# Reading an Antibody Interface with Nicotinate-Nucleotide Adenylyltransferase

Target, a probable nicotinate-nucleotide adenylyltransferase: MKKIGLFGGTFDPPHNGHLLMANEVRFQVGLDEIWFIPNHKPPHKTDRKRADSRHRVKMVEAAIESNPHFRLELIEMEREGPSYTVDTVELLKKRHPEDEFFFMIGADMVEYLPKWHRIDDLLQMITFIGMKRPGYTGSTTYSLLFADVPAFDVSSTLIRQRIMQEKPVDYLLPKAVERYIKEHHLYES

Starting antibody Fv: VH: EVQLVQSGAEVKKPGSSVKVSCKASGGTSSDYSTNWVRQAPGQGLEWMGGIDLSEGATNYAQKFQGRVTITADESTSTAYMELSSLRSEDTAVYFCARGKQQFSLERFIWGQGTMVTVSS VL: QSVLTQPPSASGTPGLRVTISCSGSSSNMGSSSVNWYQHLPGTAPKLLIHSDFIRPSGVPDRFSGSKSGTSASLAISGLQSEDEADYYCAAIDIDELGPVFGGGTKLTVL

Modelled complex:
Amino acid sequence: MKKIGLFGGTFDPPHNGHLLMANEVRFQVGLDEIWFIPNHKPPHKTDRKRADSRHRVKMVEAAIESNPHFRLELIEMEREGPSYTVDTVELLKKRHPEDEFFFMIGADMVEYLPKWHRIDDLLQMITFIGMKRPGYTGSTTYSLLFADVPAFDVSSTLIRQRIMQEKPVDYLLPKAVERYIKEHHLYES
Amino acid sequence: EVQLVQSGAEVKKPGSSVKVSCKASGGTSSDYSTNWVRQAPGQGLEWMGGIDLSEGATNYAQKFQGRVTITADESTSTAYMELSSLRSEDTAVYFCARGKQQFSLERFIWGQGTMVTVSS
Amino acid sequence: QSVLTQPPSASGTPGLRVTISCSGSSSNMGSSSVNWYQHLPGTAPKLLIHSDFIRPSGVPDRFSGSKSGTSASLAISGLQSEDEADYYCAAIDIDELGPVFGGGTKLTVL
């Protein structure tokens, strides 16, 4: 029934690069929705430079709230045990048997797919979408879809470093996310 | 099997505070969340807040923000919920419930409940 | 005002099937799975269903769950007198950053 793109990540914080990639993939591949799936990677208790799961979930919600084609999916936060992609997809397909799933990865990660846990089973359940940045020239023998994403050379690490250094982050992430970060004193030194 | 044992029933006056304990036995104390859920007479279940030991985080339902304090003592495997400025409508059974992690509901283990009566 | 909406009561005939509905929103059931609890007075709640449809070990297979979008349903087939209880749906709500419950459904077996 629906064509759904799965976009996993830590989102610590989510930023405009994430939103640009999700929007381009949706339009170029012809997907109905993109599901943002924050992973469960709790910070070390003394690591004040990272946001815990509550904050990462709220920031993703804030980042996508204005786009009706983007959804938050908590499956990785709810599940216990190892967080292999094949296990997540198996459960999602059971919850949504009428839907078709696509898994978004950076095109540079395609060469590592043979090392993924139960990759052959996963390839039977979903189609991968390689996100190509300008200048990407790689190739693969796997049957994948590709989307050309604009260059946006900003990472969550850069944003966290700027906030720690009290430098501006305007235009790097949505205003709603920036407000949340300030209100909750995230990433401060 | 982990078992949760809560402190005994309490009778309190309006304006006072109550502190309910929830002790876990038969398991480890790390990587668990402890949640507090209450049920007033004739009412449904209502989440009050929780503490997640794996992330060191405490979270409160908006309705109880400012009146509830949730803490844990890992050395005794005991969680505590303190509700202040008690009113008659706070008369309820208070349950603790342990989950594996902050957003996981699938393995909630419940305490036996603690009756708190608020009357003058 | 519970965040999840359930009918306050339901009734069924022994041996037949009853369903209990639960409605939520994008901030809870739209983003997370639903769980169902059975609650008998004087006892702790008992988990019947997690992950929308999974029964824990020890729960009879006459209990089943489903979810579509922000609507969920608990079904009890082969209804028995001991099924008379209160039933609650639950999910994670991202505005509360924690569990939310339906108002509960009192099931009467006639």
């Amino acid at each position: 029934m629906k064509k759904i793109g799965l976009f996993g990540g830590t989102f610590d914080p989510p930023h405009n690069g994430h939103l640009l990639m999700a929007n381009e993939v949706r339009f170029q591949v012809g997907l109905d929705e993109i599901w943002f799936i924050p992973n469960h990677k709790p910070p070390h208790k003394t690591d004040r430079k990272r946001a815990d799961s509550r904050h990462r979930v709220k920031m993703v919600e804030a980042a996508i709230e204005s786009n009706p084609h983007f959804r938050l999916e908590l499956i990785e936060m709810e599940r216990e045990g190892p967080s292999y992609t094949v296990d997540t997809v198996e459960l999602l397909k059971k919850r949504h048997p009428e839907d078709e799933f696509f898994f978004m990865i950076g095109a540079d990660m395609v060469e590592y797919l043979p090392k993924w846990h139960r990759i052959d089973d996963l390839l039977q359940m979903i189609t991968f979408i390689g996100m190509k940045r300008p200048g990407y020239t790689g190739s693969t023998t796997y049957s994948l879809l590709f989307a050309d994403v604009p260059a946006f050379d900003v990472s969550s690490t850069l944003i966290r470093q700027r906030i720690m250094q009290e430098k501006p982050v305007d235009y790097l992430l949505p205003k709603a996310v920036e407000r949340y970060i300030k209100e909750h004193h995230l990433y401060e030194s | 099997e982990v078992q949760l044992v809560q402190s005994g029933a309490e009778v309190k006056k309006p304006g006072s505070s109550v502190k309910v304990s929830c002790k876990a036995s038969g398991g480890t104390s790390s990587d668990y969340s402890t949640n507090w859920v209450r049920q007033a007479p004739g009412q449904g279940l209502e989440w009050m807040g929780g503490i997640d030991l794996s992330e060191g985080a405490t979270n409160y339902a908006q309705k109880f923000q400012g009146r509830v304090t949730i803490t844990a003592d890992e050395s005794t495997s005991t969680a505590y919920m303190e509700l202040s400025s008690l009113r008659s409508e706070d008369t309820a059974v208070y349950f603790c419930a342990r989950g594996k992690q902050q957003f996981s509901l699938e393995r909630f283990i419940w305490g036996q409940g603690t009756m708190v009566t608020v009357s003058s | 005002q519970s965040v999840l909406t359930q009918p306050p009561s339901a009734s069924g005939t022994p041996g037949l099937r009853v369903t209990i509905s639960c409605s939520g929103s994008s901030s809870n059931m739209g983003s997370s799975s639903v769980n169902w609890y059975q609650h008998l007075p004087g006892t702790a709640p008992k988990l019947l269903i997690h992950s929308d449809f999974i029964r824990p070990s020890g729960v009879p297979d006459r209990f089943s769950g489903s979810k579509s979008g922000t609507s969920a349903s608990l079904a009890i087939s082969g209804l028995q007198s001991e099924d008379e209880a209160d039933y609650y749906c639950a999910a994670i709500d991202i505005d509360e950053l924690g569990p939310v419950f339906g108002g509960g459904t009192k099931l009467t077996v006639l």

The site spans target helices, loops and a short strand. Hydrophobic V57, L72, L74, M77 and L91 lie among charged residues, including acidic E78 and E80 and basic R54, K58, K94 and R95.

Binder residues carry a VH or VL label, and unlabelled residues are the target's. Numbering runs sequentially along each chain. Each mutant is compared with its parent, the best design so far. All structures and shifts in binding come from computation, with no measurement to confirm them.

## The VL loops beside E78, K94 and R95

What happens when VH S54D in CDR-H2 joins VL S33D in CDR-L1?

Prediction: Computed affinity is far lower, and the parent stays. VL S33 hydrogen-bonds to E78 through both backbone and side chain, while VH S54 only grazes K45. An aspartate facing E78 could be repelled, but the mutant has no reliable bound structure, and neither change is tested alone.

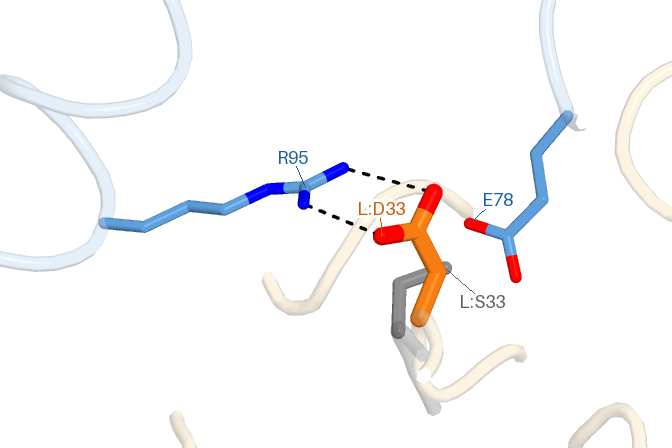
VL S33D beside E78 and R95, with the old side chain gray, the new one orange and target residues blue. Only one of the repeated predictions is pictured each time, with dashes for its possible hydrogen bonds; some don't hold up in repeat predictions, and the text doesn't count them.

How does VH R107V in CDR-H3 fare with VL F53W in CDR-L2?

Prediction: The pair has much lower predicted affinity and is dropped. In the parent, VL F53 rests against K94 and R95, and VH R107 brushes E80. Tryptophan's bulk or the loss of a positive charge near E80 may matter, though the mutant cannot be placed with confidence.

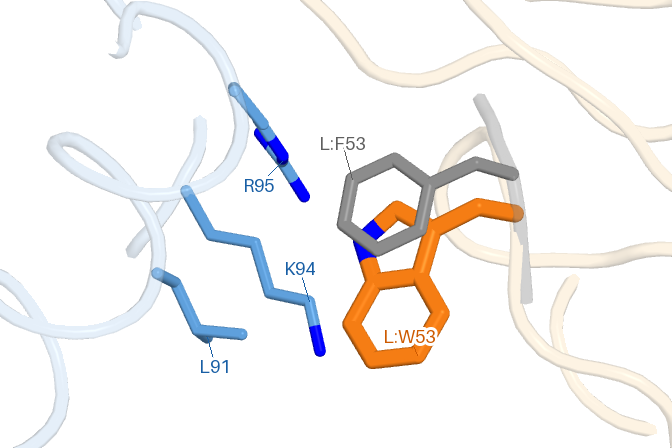
VL F53W with L91, K94 and R95.

What if VL F53W comes with its CDR-L2 neighbour VL S51Q?

Prediction: Modelled affinity is lower, so the parent remains. Tryptophan keeps the packing on K94 but loses R95, and glutamine only skims R79, L91 and R95. New packing elsewhere, VL D52 on R95 and VL I92 on L74, apparently does not compensate.

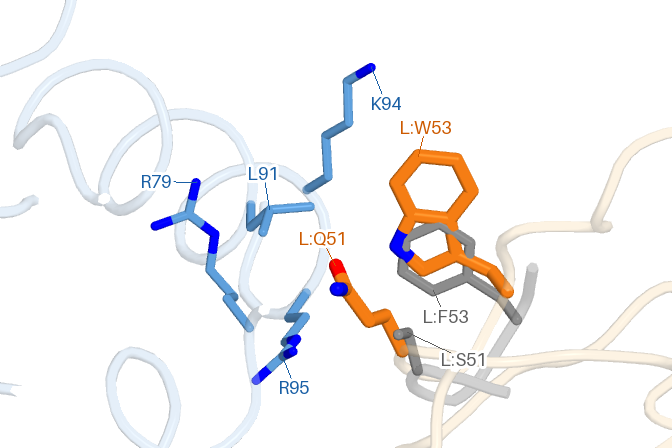
VL F53W and VL S51Q with R79, L91, K94 and R95.

What comes of VL S32T together with VL F53E?

Prediction: Predicted affinity falls far lower, and neither change is kept. VL S32 lightly touches L74 and E78 in the parent. Glutamate looks complementary to K94 and R95, but it removes a ring suited to their long hydrocarbon stems. Without a trustworthy pose, that explanation is tentative, and threonine may contribute.

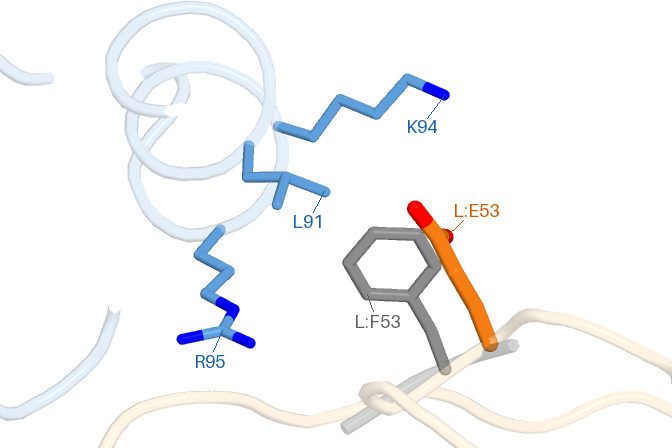
VL F53E with L91, K94 and R95.

## The VH loops around S53

What do VH E55D in CDR-H2 and VH F103L in CDR-H3 do?

Prediction: They give far lower computed affinity and are discarded. VH E55 hydrogen-bonds to the side chain and backbone of S53, whereas the shorter aspartate lies against K45. VH F103 covers S53, R54, V57 and M77, but leucine retains only R54. Both changes preserve chemical class, which suggests that reach and shape matter here.

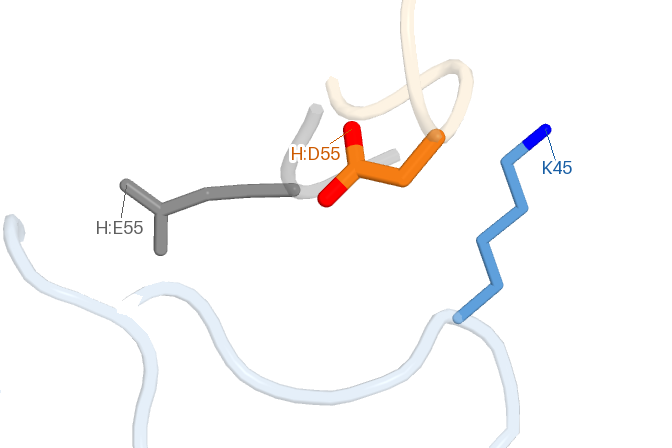
VH E55D near K45, with the old binder laid onto the new pose.

## CDR-L1 along R71, L72 and L74

Where does VH R107L with VL S31G lead?

Prediction: Expected affinity is much lower, and the parent stands. Glycine preserves the backbone hydrogen bond to L74 but loses serine's packing there and its bond to the L72 backbone. Leucine makes no lasting target contact, and VH S104 and VH E106 lose contacts with E80. Either region could account for the decline.

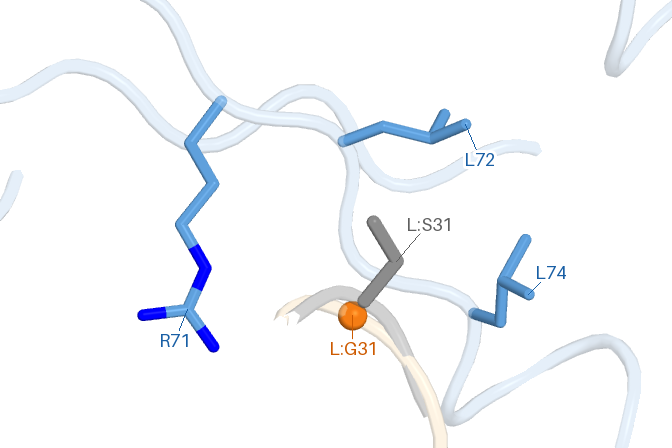
VL S31G with R71, L72 and L74.

And VL G30R with VL S31V?

Prediction: Predicted affinity is higher, and this mutant becomes the parent. Valine gives up serine's hydrogen bond to L72 but packs against both L72 and L74, keeping the backbone bond to L74. Arginine retains the backbone bond to R71 and lies against it despite their shared charge. Covering the leucines with a hydrophobic side chain plausibly helps, although the two changes cannot be separated.

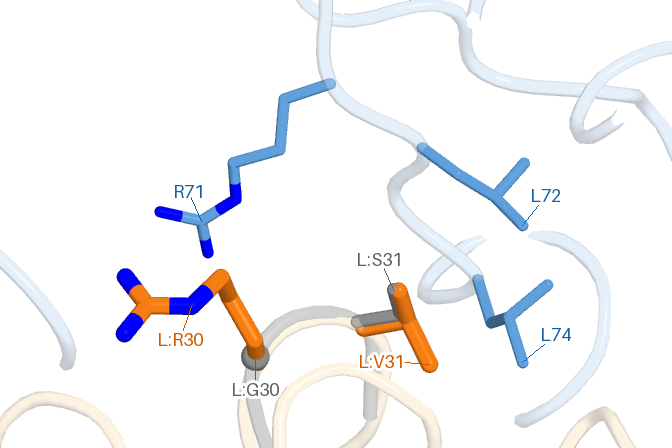
VL S31V and VL G30R with R71, L72 and L74.

## Around E80 and the L91 helix

What follows from VH E106G and VH R107K, both in CDR-H3?

Prediction: Modelled affinity is about the same, so the parent is retained. Glycine removes an acid close to E80, along with its packing, while lysine settles against E80 more fully than arginine does. Relieving an apparent repulsion brings no clear benefit in this pair.

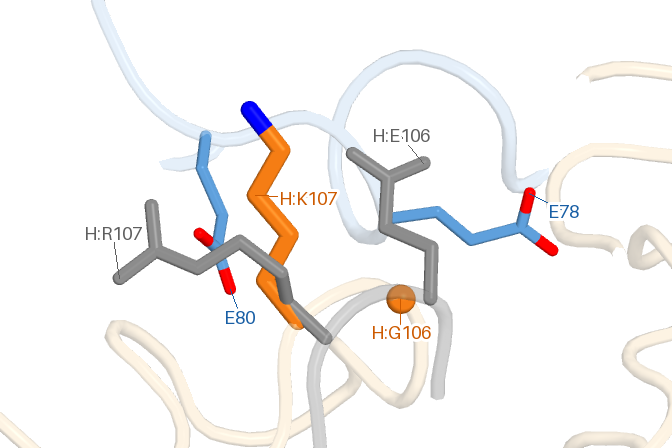
VH E106G and VH R107K with E78 and E80.

How about VH G99S in CDR-H3 with VL F53I?

Prediction: The result is higher predicted affinity, and both changes enter the parent. Isoleucine holds K94 and R95 but leaves L91, which phenylalanine contacts in this mutant's parent. VL S51 and VL I54 now meet L91, and VL S32 gains a hydrogen bond to E78. The new VH serine only grazes E80. A smaller hydrophobic residue may let CDR-L2 settle against the helix, though neither change is isolated.

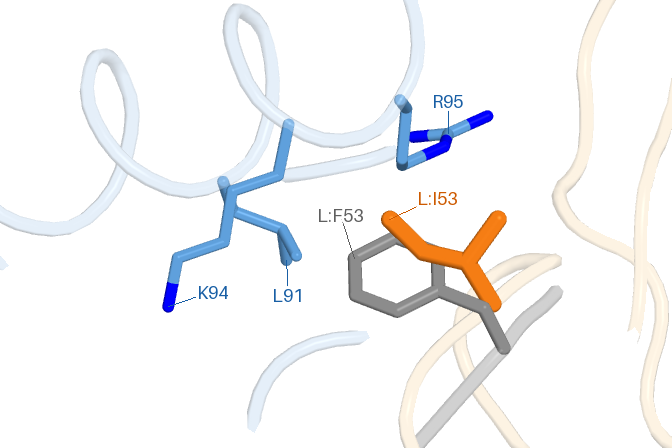
VL F53I with L91, K94 and R95.

Does VH G56D in CDR-H2 with VH R107K shift anything?

Prediction: Computed affinity hardly moves, and the parent stays. Neither glycine nor aspartate at VH 56 steadily engages the target. Lysine sits against E80 as arginine now does, preserving the positive charge, while VL I53 loses its packing on R95.

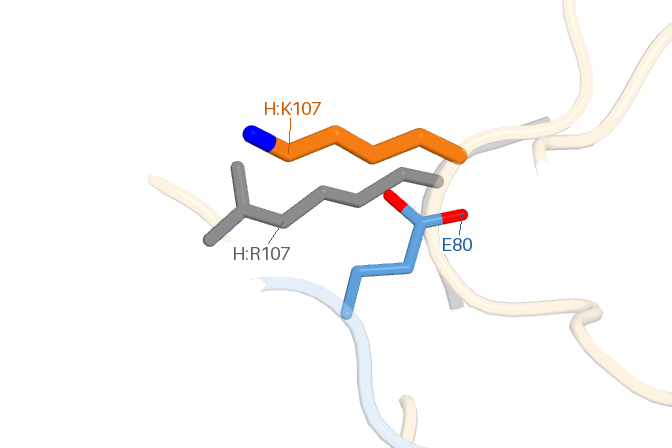
VH R107K beside E80.

## The arginines R54 and R95

What is the effect of VH Q102R with VH E106H in CDR-H3?

Prediction: Expected affinity is essentially unchanged, and the pair is left behind. Where glutamine merely brushes S53 and R54, arginine hydrogen-bonds to S53 and presses against the like-charged R54. Histidine replaces the acid near E80 and contacts E78. Gains and costs may cancel.

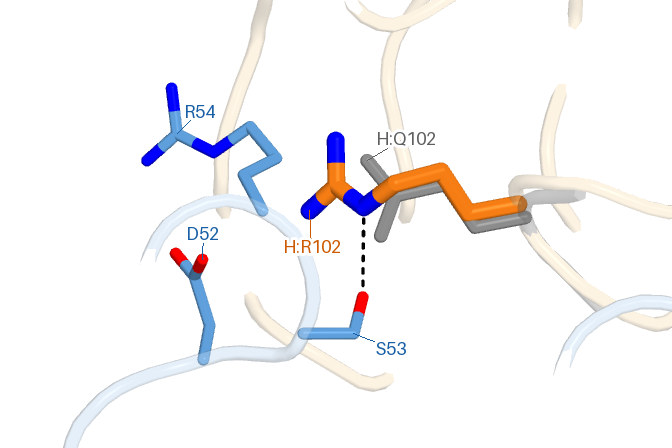
VH Q102R with target D52, S53 and R54.

What about VH T58I in CDR-H2 with VH F108W in CDR-H3?

Prediction: Predicted affinity stays level, and the parent continues. VH 58 bonds to R54 through its backbone, which isoleucine also supplies. Neither aromatic residue at VH 108 makes a lasting target contact.

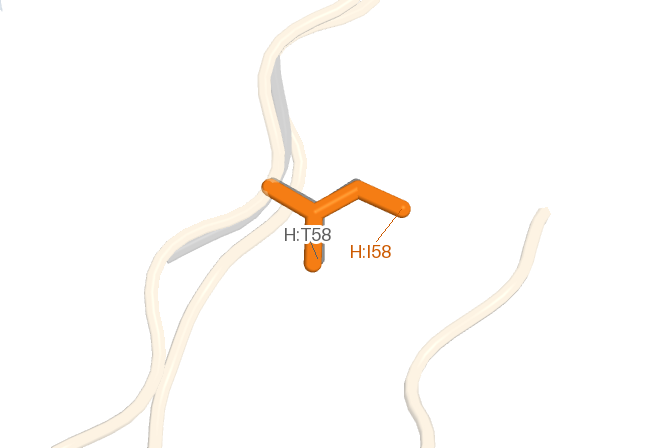
VH T58I, with no target residue near enough to draw.

How does the interface respond to VL S32K with VL D52Q?

Prediction: Modelled affinity is far lower, and both changes are dropped. In the parent, VL S32 hydrogen-bonds to E78, and VL D52 forms a salt bridge with R95. Neutral glutamine cannot make that bridge, and lysine may be too long for its place. No dependable pose is available to check either idea.

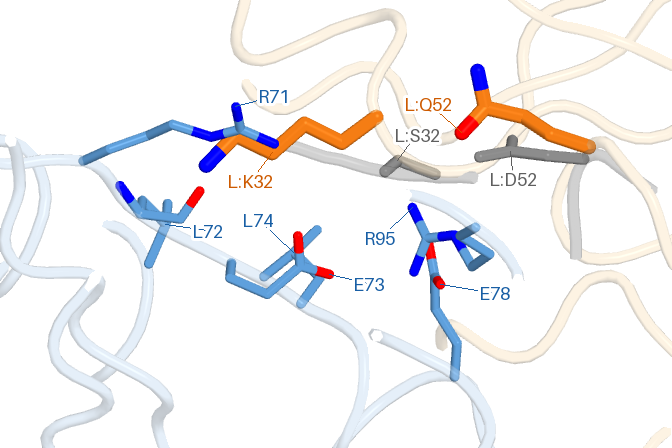
VL S32K and VL D52Q laid onto the parent's pose, with R71, L72, E73, L74, E78 and R95.

What results from VH N59D in CDR-H2 and VL I92V in CDR-L3?

Prediction: This mutant has lower computed affinity and is set aside. Aspartate trades asparagine's hydrogen bond and packing on R54 for a salt bridge. Valine, one carbon smaller than isoleucine, scarcely reaches L74. The lost packing may outweigh the new charge pair.

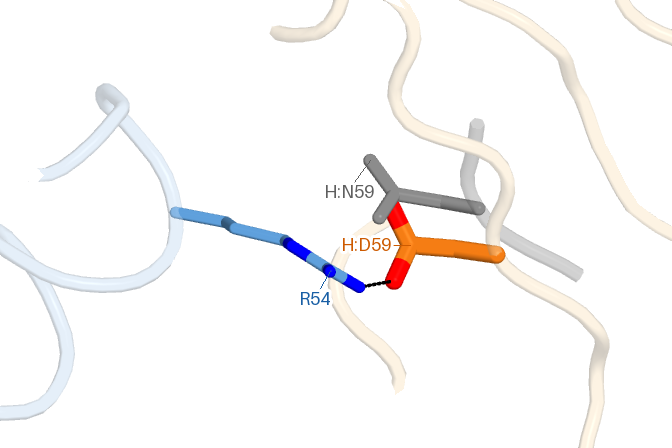
VH N59D beside R54.

## The charges at E80, E78 and K58

What happens with two arginines, VH S54R and VH K100R?

Prediction: There is little difference in predicted affinity, so the parent holds. At VH 100, arginine reproduces lysine's backbone hydrogen bond and packing with E80. At VH 54, serine's faint contacts with P42, P43 and K45 become a faint contact with P43.

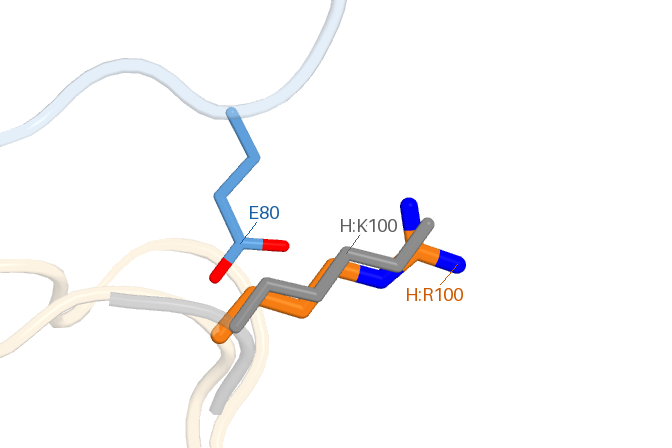
VH K100R beside E80.

How do VL S32A and VL S33N fare together?

Prediction: Modelled affinity is similar, and neither is adopted. Alanine loses serine's hydrogen bond to E78. Asparagine keeps the backbone and side-chain bonds to E78 and adds packing, perhaps making up the difference.

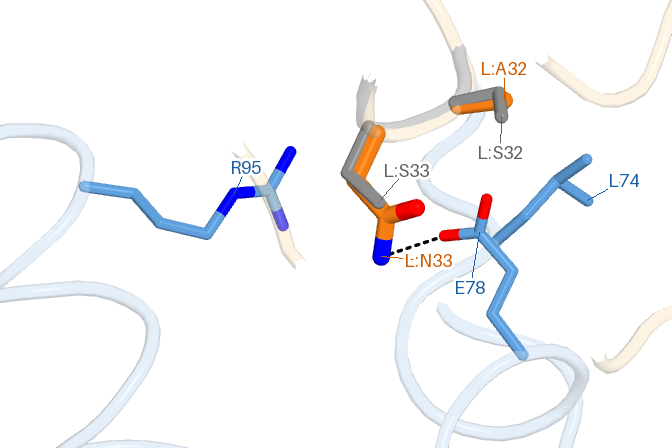
VL S33N and VL S32A with L74, E78 and R95.

What does VH R107N do alongside VL D95F in CDR-L3?

Prediction: Expected affinity is roughly unchanged, and the parent remains. Asparagine still rests on E80 and adds a hydrogen bond. Phenylalanine forfeits the salt bridge to K58 but also removes an acid near E61, so the effects may offset.

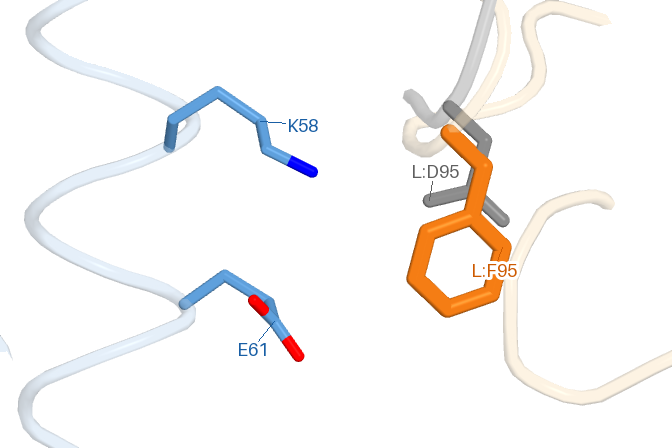
VL D95F with K58 and E61.

## The whole interface

The best design carries VH G99S, VL G30R, VL S31V and VL F53I. Its predicted affinity is far higher than that of the starting Fv, and its interface is modelled with confidence.

Final sequence: VH: EVQLVQSGAEVKKPGSSVKVSCKASGGTSSDYSTNWVRQAPGQGLEWMGGIDLSEGATNYAQKFQGRVTITADESTSTAYMELSSLRSEDTAVYFCARSKQQFSLERFIWGQGTMVTVSS VL: QSVLTQPPSASGTPGLRVTISCSGSSSNMRVSSVNWYQHLPGTAPKLLIHSDIIRPSGVPDRFSGSKSGTSASLAISGLQSEDEADYYCAAIDIDELGPVFGGGTKLTVL

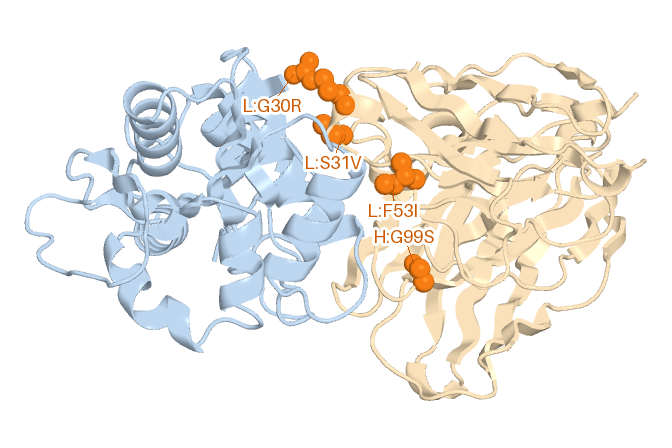
The final complex, with the target pale blue, the binder pale orange and side chains that differ from the start as orange spheres.

Because every mutant pairs two changes, the preferences of single positions remain inferences. The predictions favor medium-sized hydrophobic side chains: valine at VL 31 against L72 and L74, isoleucine at VL 92 against L74, and isoleucine at VL 53 against K94 and R95. They also favor keeping VH E55 bonded to S53, VH F103 on M77 and VL D52 paired with R95.

Along the acidic stretch, they favor a neutral hydrogen-bonding residue at VL 33 for E78 and a basic or polar one at VH 107 for E80. VH K100, VH Q101 and VH S104 supply further hydrogen bonds there.

The predictions argue against acids at VL 33 or VL 53, tryptophan at VL 53, glycine at VL 31, threonine or lysine at VL 32, and valine or leucine at VH 107. They also discourage shrinking VH E55, VH F103 or VL I92, even when the replacement keeps the same kind of chemistry.